# Shaping a nanobody interface against a bacterial monooxygenase

The target is a bacterial antibiotic biosynthesis monooxygenase: MLKYGLLAKLEAKPGMEREVATLLAGALPIAQGEHETRTWYAFRSGPTSFGIFDTFEDEHGREAHLQGQIAKALMDNADRLLARPPTIDKIDLMAAKN

The binder is a nanobody (VHH) with this starting sequence: QVQLVESGGALVQPGGSLRLSCAASGFTISTHAMRWYRQAPGKEREWVAYISGGEGSTSYEDSVKGRFTISRDDARNTVYLQMNSLKPEDTAVYYCAKQSLDDGVLKLESWGQGTQVTVSS

Structure prediction before any mutation:
Amino acid sequence: MLKYGLLAKLEAKPGMEREVATLLAGALPIAQGEHETRTWYAFRSGPTSFGIFDTFEDEHGREAHLQGQIAKALMDNADRLLARPPTIDKIDLMAAKN
Amino acid sequence: QVQLVESGGALVQPGGSLRLSCAASGFTISTHAMRWYRQAPGKEREWVAYISGGEGSTSYEDSVKGRFTISRDDARNTVYLQMNSLKPEDTAVYYCAKQSLDDGVLKLESWGQGTQVTVSS
């Protein structure tokens, strides 16, 4: 069954890596309260490279998350913490193993 | 095309109340996060209140929490900011803004002229 996803990519300013990690880890309670967000993964992929990958059963849940409190937190902190604005790709999941 | 028109700003005494309106056109307000910002003379623009798309969850800047309430009327395509217990520190031009994903980047779009709120005796 195909699922909907979002992939957010964040590049921290040099020296801000710990604050980015703290911001992302601190968002977990918000994600846990979002009933339509099926999975939510915050990750670090390089010294200054971070991301969030999450999945939804439908477009409604994806849009709600995209327009939710985690997105607000990213936008509000981007100028201070990130080298550039976060990028967010809408993902069509073609296959998944749970 | 997207338009946001703020209204309801006025001169009020400390302790008074006002309701600001943000009438939206060109998009469905209930599917997008909406924000109120304000800018006082000599200060940086600051976020005031937020309402998420969909479920309408809200959050507030600490200095207005408990006094201000953001809400929306989906039938009128309008966002409101109810301001109670107003203080001189709340004096500012108030702006609403629409949150959108544009070319993979979240942005605050649509800038009105704002509405002036003045709190003084």

Residues are numbered sequentially along each chain, not by an antibody scheme. All structures and binding outcomes here come from computation, and none has been measured.

The site combines a largely helical surface of the target with a strand carrying I88. Target Q67, G68, Q69 and K72 form a polar center, met mainly by the binder's first two complementarity-determining regions, CDR1 and CDR2. Nearby, target L66, A71, M75 and I88 form a hydrophobic patch covered by CDR3.

Every mutation is in the binder. Each variant is built on, and compared with, the parent sequence, meaning the best design up to that point.

## The polar center and the CDR3 contacts

The predicted outcome of Y50N + G104Y for engagement of the target is a large loss. In the parent, binder Y50 hydrogen-bonds to the backbone of target Q67 and G68 and lies against G68, Q69 and K72. Binder G104 pairs its backbone with that of target I88. Asparagine has much less reach than tyrosine, while a ring in place of glycine may disturb the backbone pairing. The variant cannot be placed reliably on the target, so either explanation is an inference from the parent.

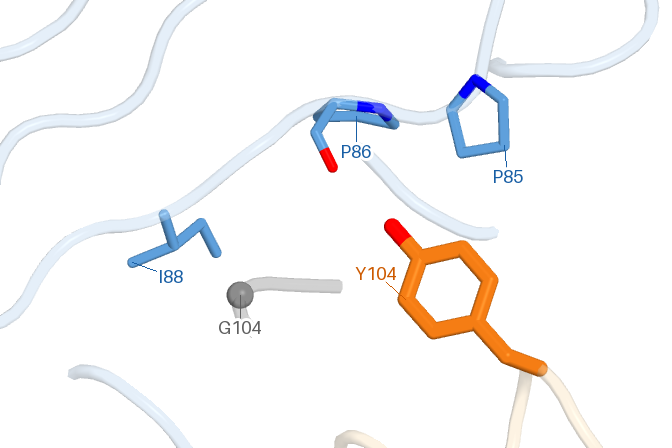
G104Y is overlaid on the parent pose near target P85, P86 and I88, with the old side chain gray, the new one orange and target residues blue. Only one of the repeated predictions is pictured each time, with dashes for its possible hydrogen bonds; the discussion ignores those that don't recur across predictions.

With S57A + L106R, the modelled hold of the binder on the target loosens greatly. Alanine lacks the hydroxyl with which binder S57 bonds to target Q69. Binder L106 sits among target L66, A71, M75 and I88, where a charged arginine would probably be costly to bury. No dependable complex emerges, and the two effects cannot be separated.

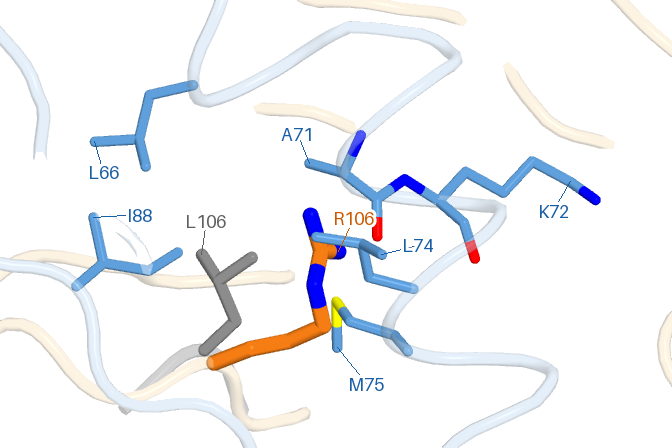
L106R is overlaid on the parent pose among target L66, A71, M75 and I88.

For the S52Q + T58L variant, predicted affinity falls far below that of the parent sequence. Binder S52 only grazes target Q67 and G68, as binder T58 does target Q69. Such light contacts do not explain the result, and the variant's binding position is uncertain. The larger side chains may crowd the interface or reshape CDR2.

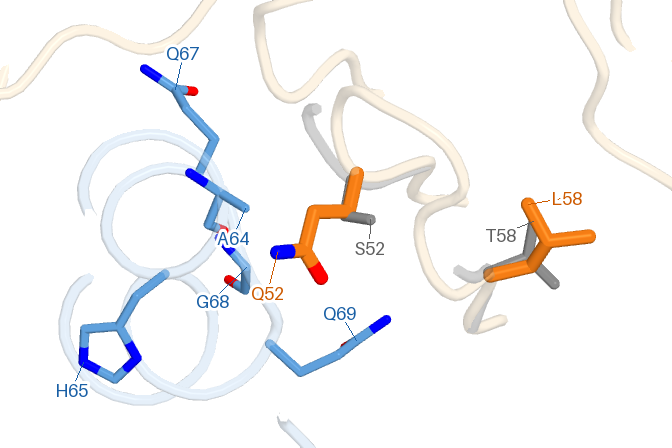
S52Q + T58L is overlaid on the parent pose beside target Q67, G68 and Q69.

The computed outcome of G53Y + L101E is a large loss of engagement, with no well-defined complex. In the parent, binder G53 makes a main-chain hydrogen bond with target Q67, a close approach that may leave little room for a ring. Binder L101 rests on target L66 and I88, nonpolar side chains that are poor partners for a carboxylate. Either mutation could be responsible.

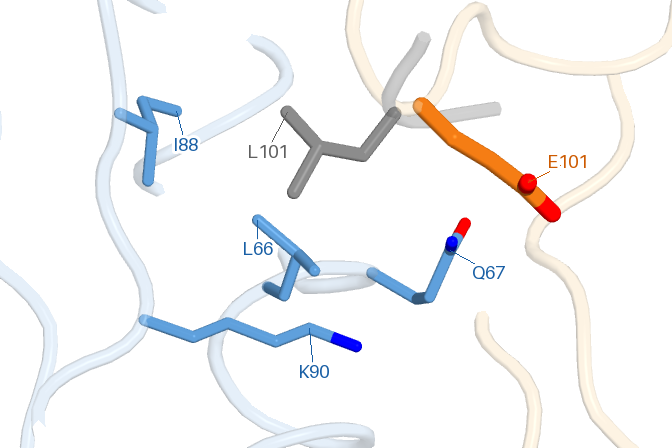
L101E is overlaid on the parent pose near target L66, I88 and K90.

With G53D + T58V, the binder's hold is expected to loosen sharply, and its placement is again unresolved. Valine is about the size of binder T58, which only brushes target Q69. Aspartate replaces the glycine bonded to the backbone of target Q67. Two very different replacements of binder G53 now accompany large losses, suggesting a need for glycine's small size or flexibility, although neither is tested alone. The starting design remains the parent.

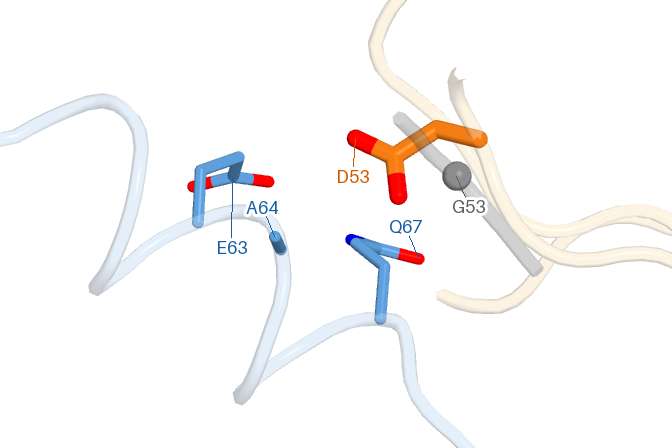
G53D is overlaid on the parent pose beside target E63, A64 and Q67.

## CDR2 and the helical surface

For the G54Y variant, predicted affinity for the target rises greatly. Binder G54 has no persistent target contact, whereas Y54 lies against target H60, E63 and A64. A broad aromatic ring suits this helical surface because it can cover the alanine methyl group and the nonpolar portions of its neighbors. Binder Y50 gives up its packing against target G68, apparently a small price. As the only mutation, G54Y takes the credit, and it enters the parent sequence.

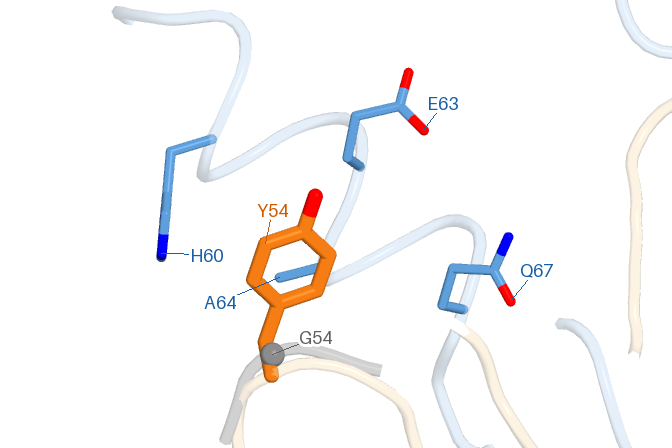
G54Y is shown with target H60, E63, A64 and Q67.

The predicted outcome of I29V + S57D for engagement is an improvement. Binder D57 keeps the hydrogen bond that serine makes to target Q69 and also packs against that residue. Meanwhile, one hydrogen bond from binder Y50 moves from the backbone of target Q67 to that of Q69. Binder position 29 has no lasting target contact before or after. The closer fit around target Q69 is a plausible cause, but an indirect effect of V29 remains possible. Both mutations are carried forward.

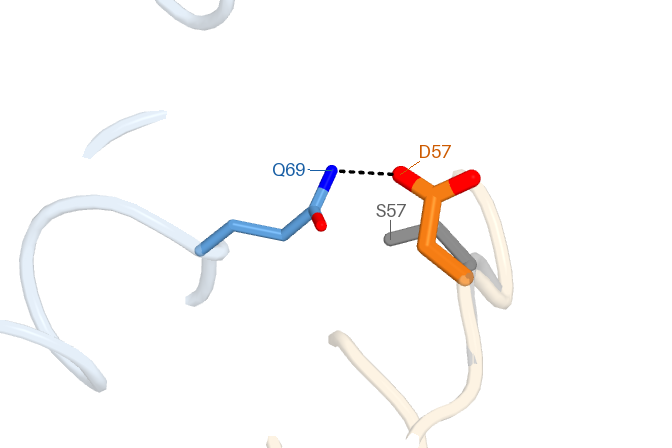
S57D is shown with target Q69.

With D57I + S59Q + E109S, the modelled hold on the target tightens. Binder I57 loses the hydrogen bond to target Q69 but still leans on it. In the current parent, binder S59 scarcely reaches target K72; the longer Q59 packs against K72 and hydrogen-bonds to both it and Q69. Glutamine may therefore supply the polar contacts, leaving isoleucine to provide packing. Binder position 109 makes no steady contact with either side chain. All three mutations join the parent, their separate contributions unknown.

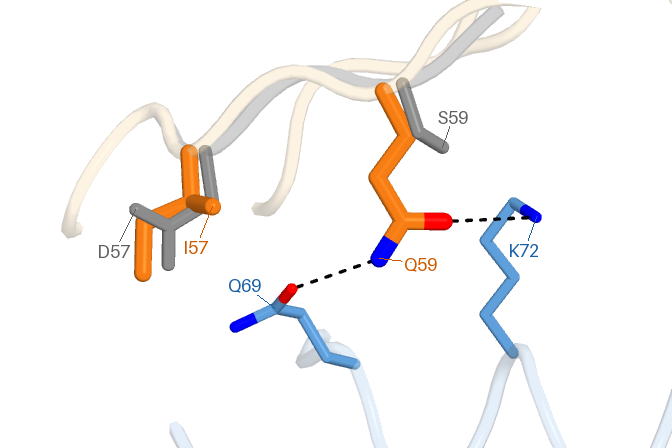
D57I + S59Q is shown with target Q69 and K72.

## The hydrophobic patch and its polar neighbors

For the L106A variant, computed affinity falls steeply relative to the parent. Binder L106 contacts target A71, M75 and I88, bridging helix and strand, while A106 reaches only M75. Alanine is still nonpolar, so the likely problem is unfilled space. Together with the earlier arginine variant, this single mutation suggests that the position needs both bulk and hydrophobicity.

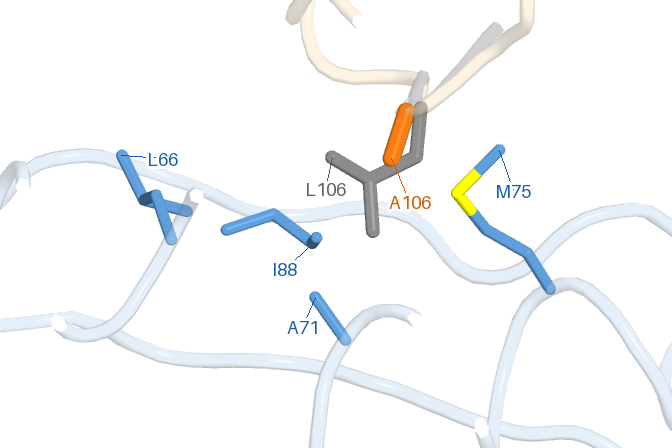
L106A is shown with target L66, A71, M75 and I88.

The expected outcome of R35Q + Y50N is a large loss of engagement. Binder R35 forms a salt bridge with target D76, but neutral Q35 merely skims target K72. Binder N50 still packs against K72, yet lacks the tyrosine's hydrogen bonds to the backbone of target G68 and Q69. Binder Q59, though unchanged, also loses its bonds to target Q69 and K72 and its packing against K72. These residues appear to work as a network, and the loss cannot be assigned to one mutation.

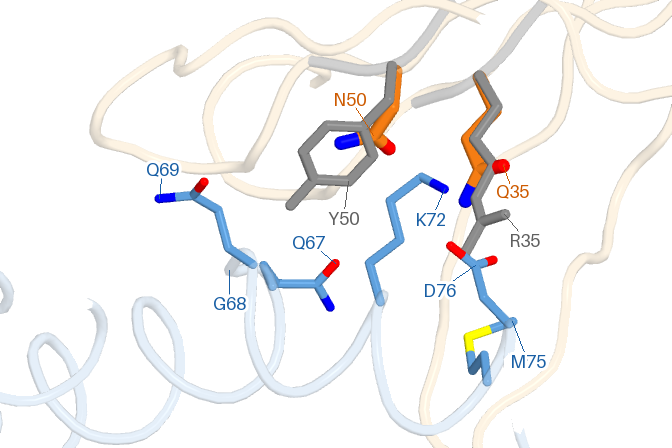
R35Q + Y50N is shown with target G68, Q69, K72 and D76.

With G53I + I57P + Q99M, the predicted hold loosens greatly, and no trustworthy binding arrangement is found. In the parent, binder Q99 both rests against target M75 and hydrogen-bonds to the backbone of target L66. Methionine could preserve the packing but not that bond. In CDR2, branched I53 may disrupt the main-chain bond to target Q67, while P57 constrains the backbone beside target Q69. Any of the three could contribute.

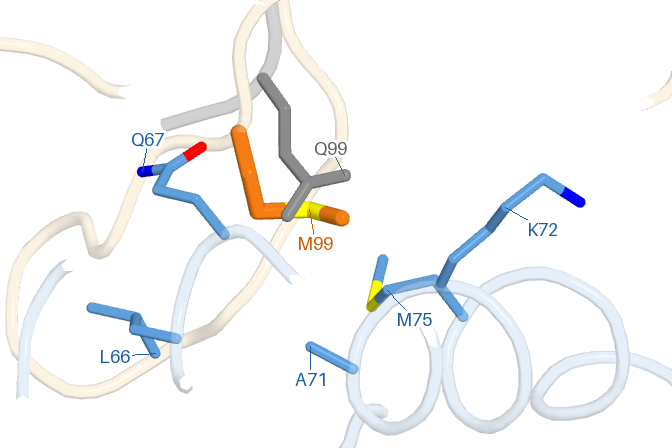
Q99M is shown with target L66, A71 and M75.

## CDR1 and the loops around target Q67

For the T31Q + Y54R variant, modelled affinity falls markedly. Binder position 31 has only a glancing contact with target Q67 in either form. Binder R54 packs against target H60 and A64 and gains a hydrogen bond to H60, but loses the tyrosine's contact with target E63 and forms no salt bridge to it. A flexible, charged chain probably covers this helix less well than a ring, although T31Q may share the blame. An added hydrogen bond does not guarantee a better interface.

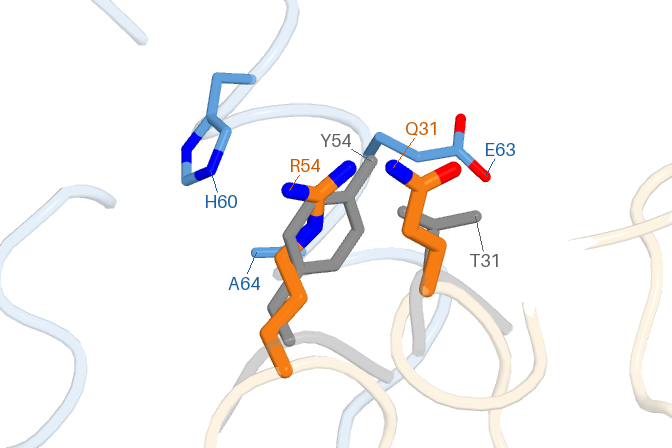
T31Q + Y54R is shown with target H60, E63 and A64.

The computed outcome of A33S + L108Y for engagement is a large loss. Binder A33 fits against target Q67 and bonds to it through its own backbone, while binder L108 lies on target M75. Both replacements add size and polarity where the fit may already be close. The variant has no reliable pose in which to check that idea.

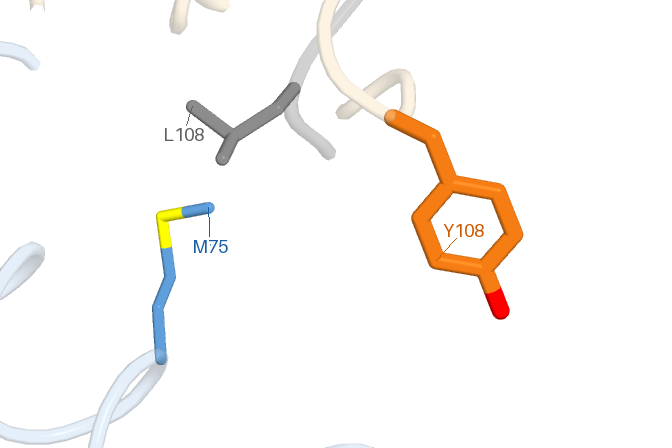
L108Y is overlaid on the parent pose beside target M75.

With A33E + L101W + V105I, the hold on the target is predicted to loosen severely, leaving the complex poorly defined. Glutamate brings length and charge to the small binder position next to target Q67. Tryptophan keeps position 101 hydrophobic but may be too large beside target L66 and I88. V105I is a milder change, at a residue that hardly meets target P85 and P86, but its effect is not isolated.

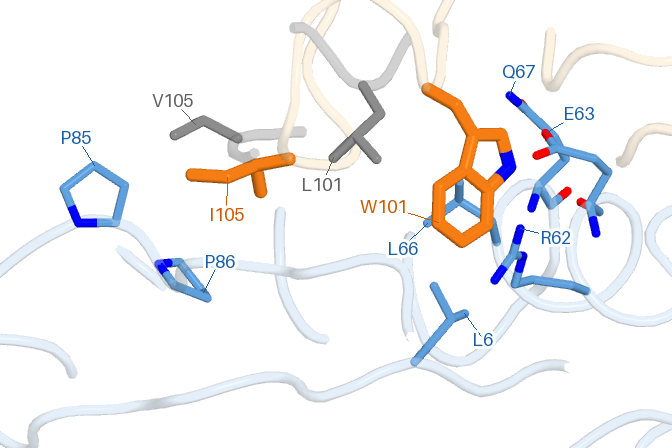
L101W + V105I is overlaid on the parent pose near target L66, Q67, P85 and P86.

For the H32Q variant, predicted affinity falls, though less drastically. Binder H32 packs against target Q67, whereas Q32 makes only faint contact with target E63 and Q67. Binder L101 also loses its packing against target I88. The flat histidine ring may thus support the target glutamine and help to seat the neighboring CDR3.

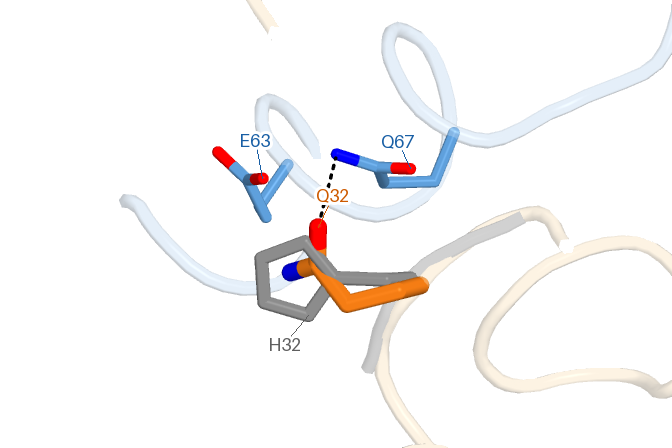
H32Q is shown with target E63 and Q67.

The modelled outcome of H32Y + Y54G + Q59S is a large loss of engagement. Binder Y32 preserves packing against target Q67, consistent with a ring suiting that position. However, G54 abandons target H60, E63 and A64, and S59 gives up the hydrogen bonds to target Q69 and K72. Binder Y50 also loses its bond to the backbone of target Q69, and a new contact between binder L101 and target K90 does not compensate. The earlier G54Y result makes removal of that ring a likely contributor, while the effect of H32Y stays unknown.

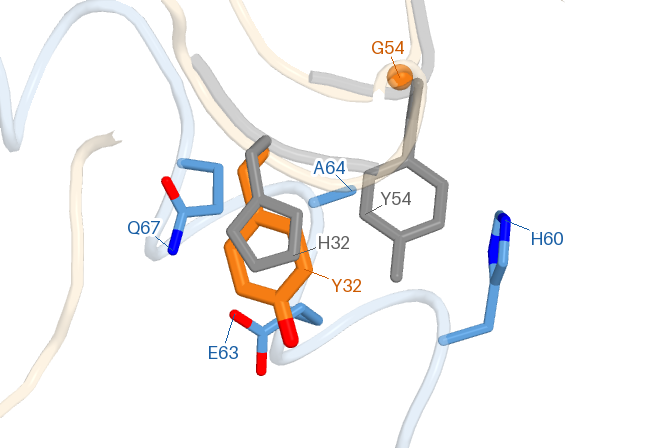
H32Y + Y54G is shown with target H60, E63, A64 and Q67.

## The whole interface

The best design overall is the parent sequence established by D57I + S59Q + E109S. It differs from the start by I29V + G54Y + S57I + S59Q + E109S, has a confidently modelled interface, and is predicted to bind far better.

Its sequence is: QVQLVESGGALVQPGGSLRLSCAASGFTVSTHAMRWYRQAPGKEREWVAYISGYEGITQYEDSVKGRFTISRDDARNTVYLQMNSLKPEDTAVYYCAKQSLDDGVLKLSSWGQGTQVTVSS

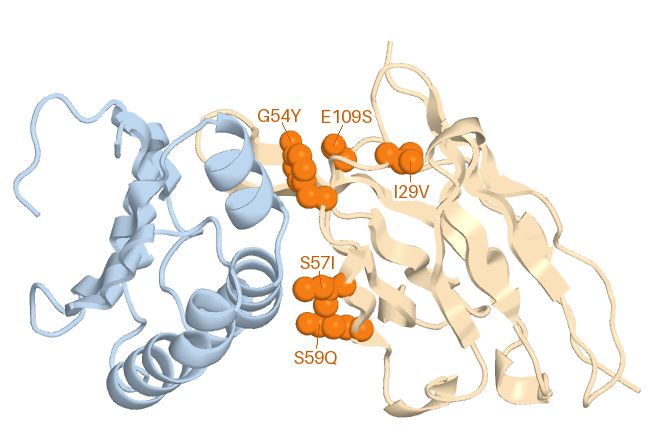
The whole final complex shows the target in pale blue and the binder in pale orange, with side chains that differ from the start as orange spheres.

On the helical surface, the predictions favor an aromatic ring at binder position 54, covering target H60, E63 and A64. On the hydrophobic patch, they favor a full-sized aliphatic side chain at position 106, spanning target A71, M75 and I88. These preferences, and that for histidine over glutamine at binder position 32, have the clearest support because each rests on a single mutation.

The remaining preferences come from combined mutations. Binder R35 supplies a positive charge for target D76, while Y50, Q59 and Q99 offer hydrogen-bonding groups with enough reach to meet their partners. Binder I57 packs against target Q69, and leucines at 101 and 108 complete the nonpolar cover. Small residues are favored at binder positions 33, 53 and 104, where the backbone itself bonds to the target.

The predictions argue against adding bulk at those close approaches, placing charge on the hydrophobic patch, or shortening the side chains that reach target Q69, K72 and D76.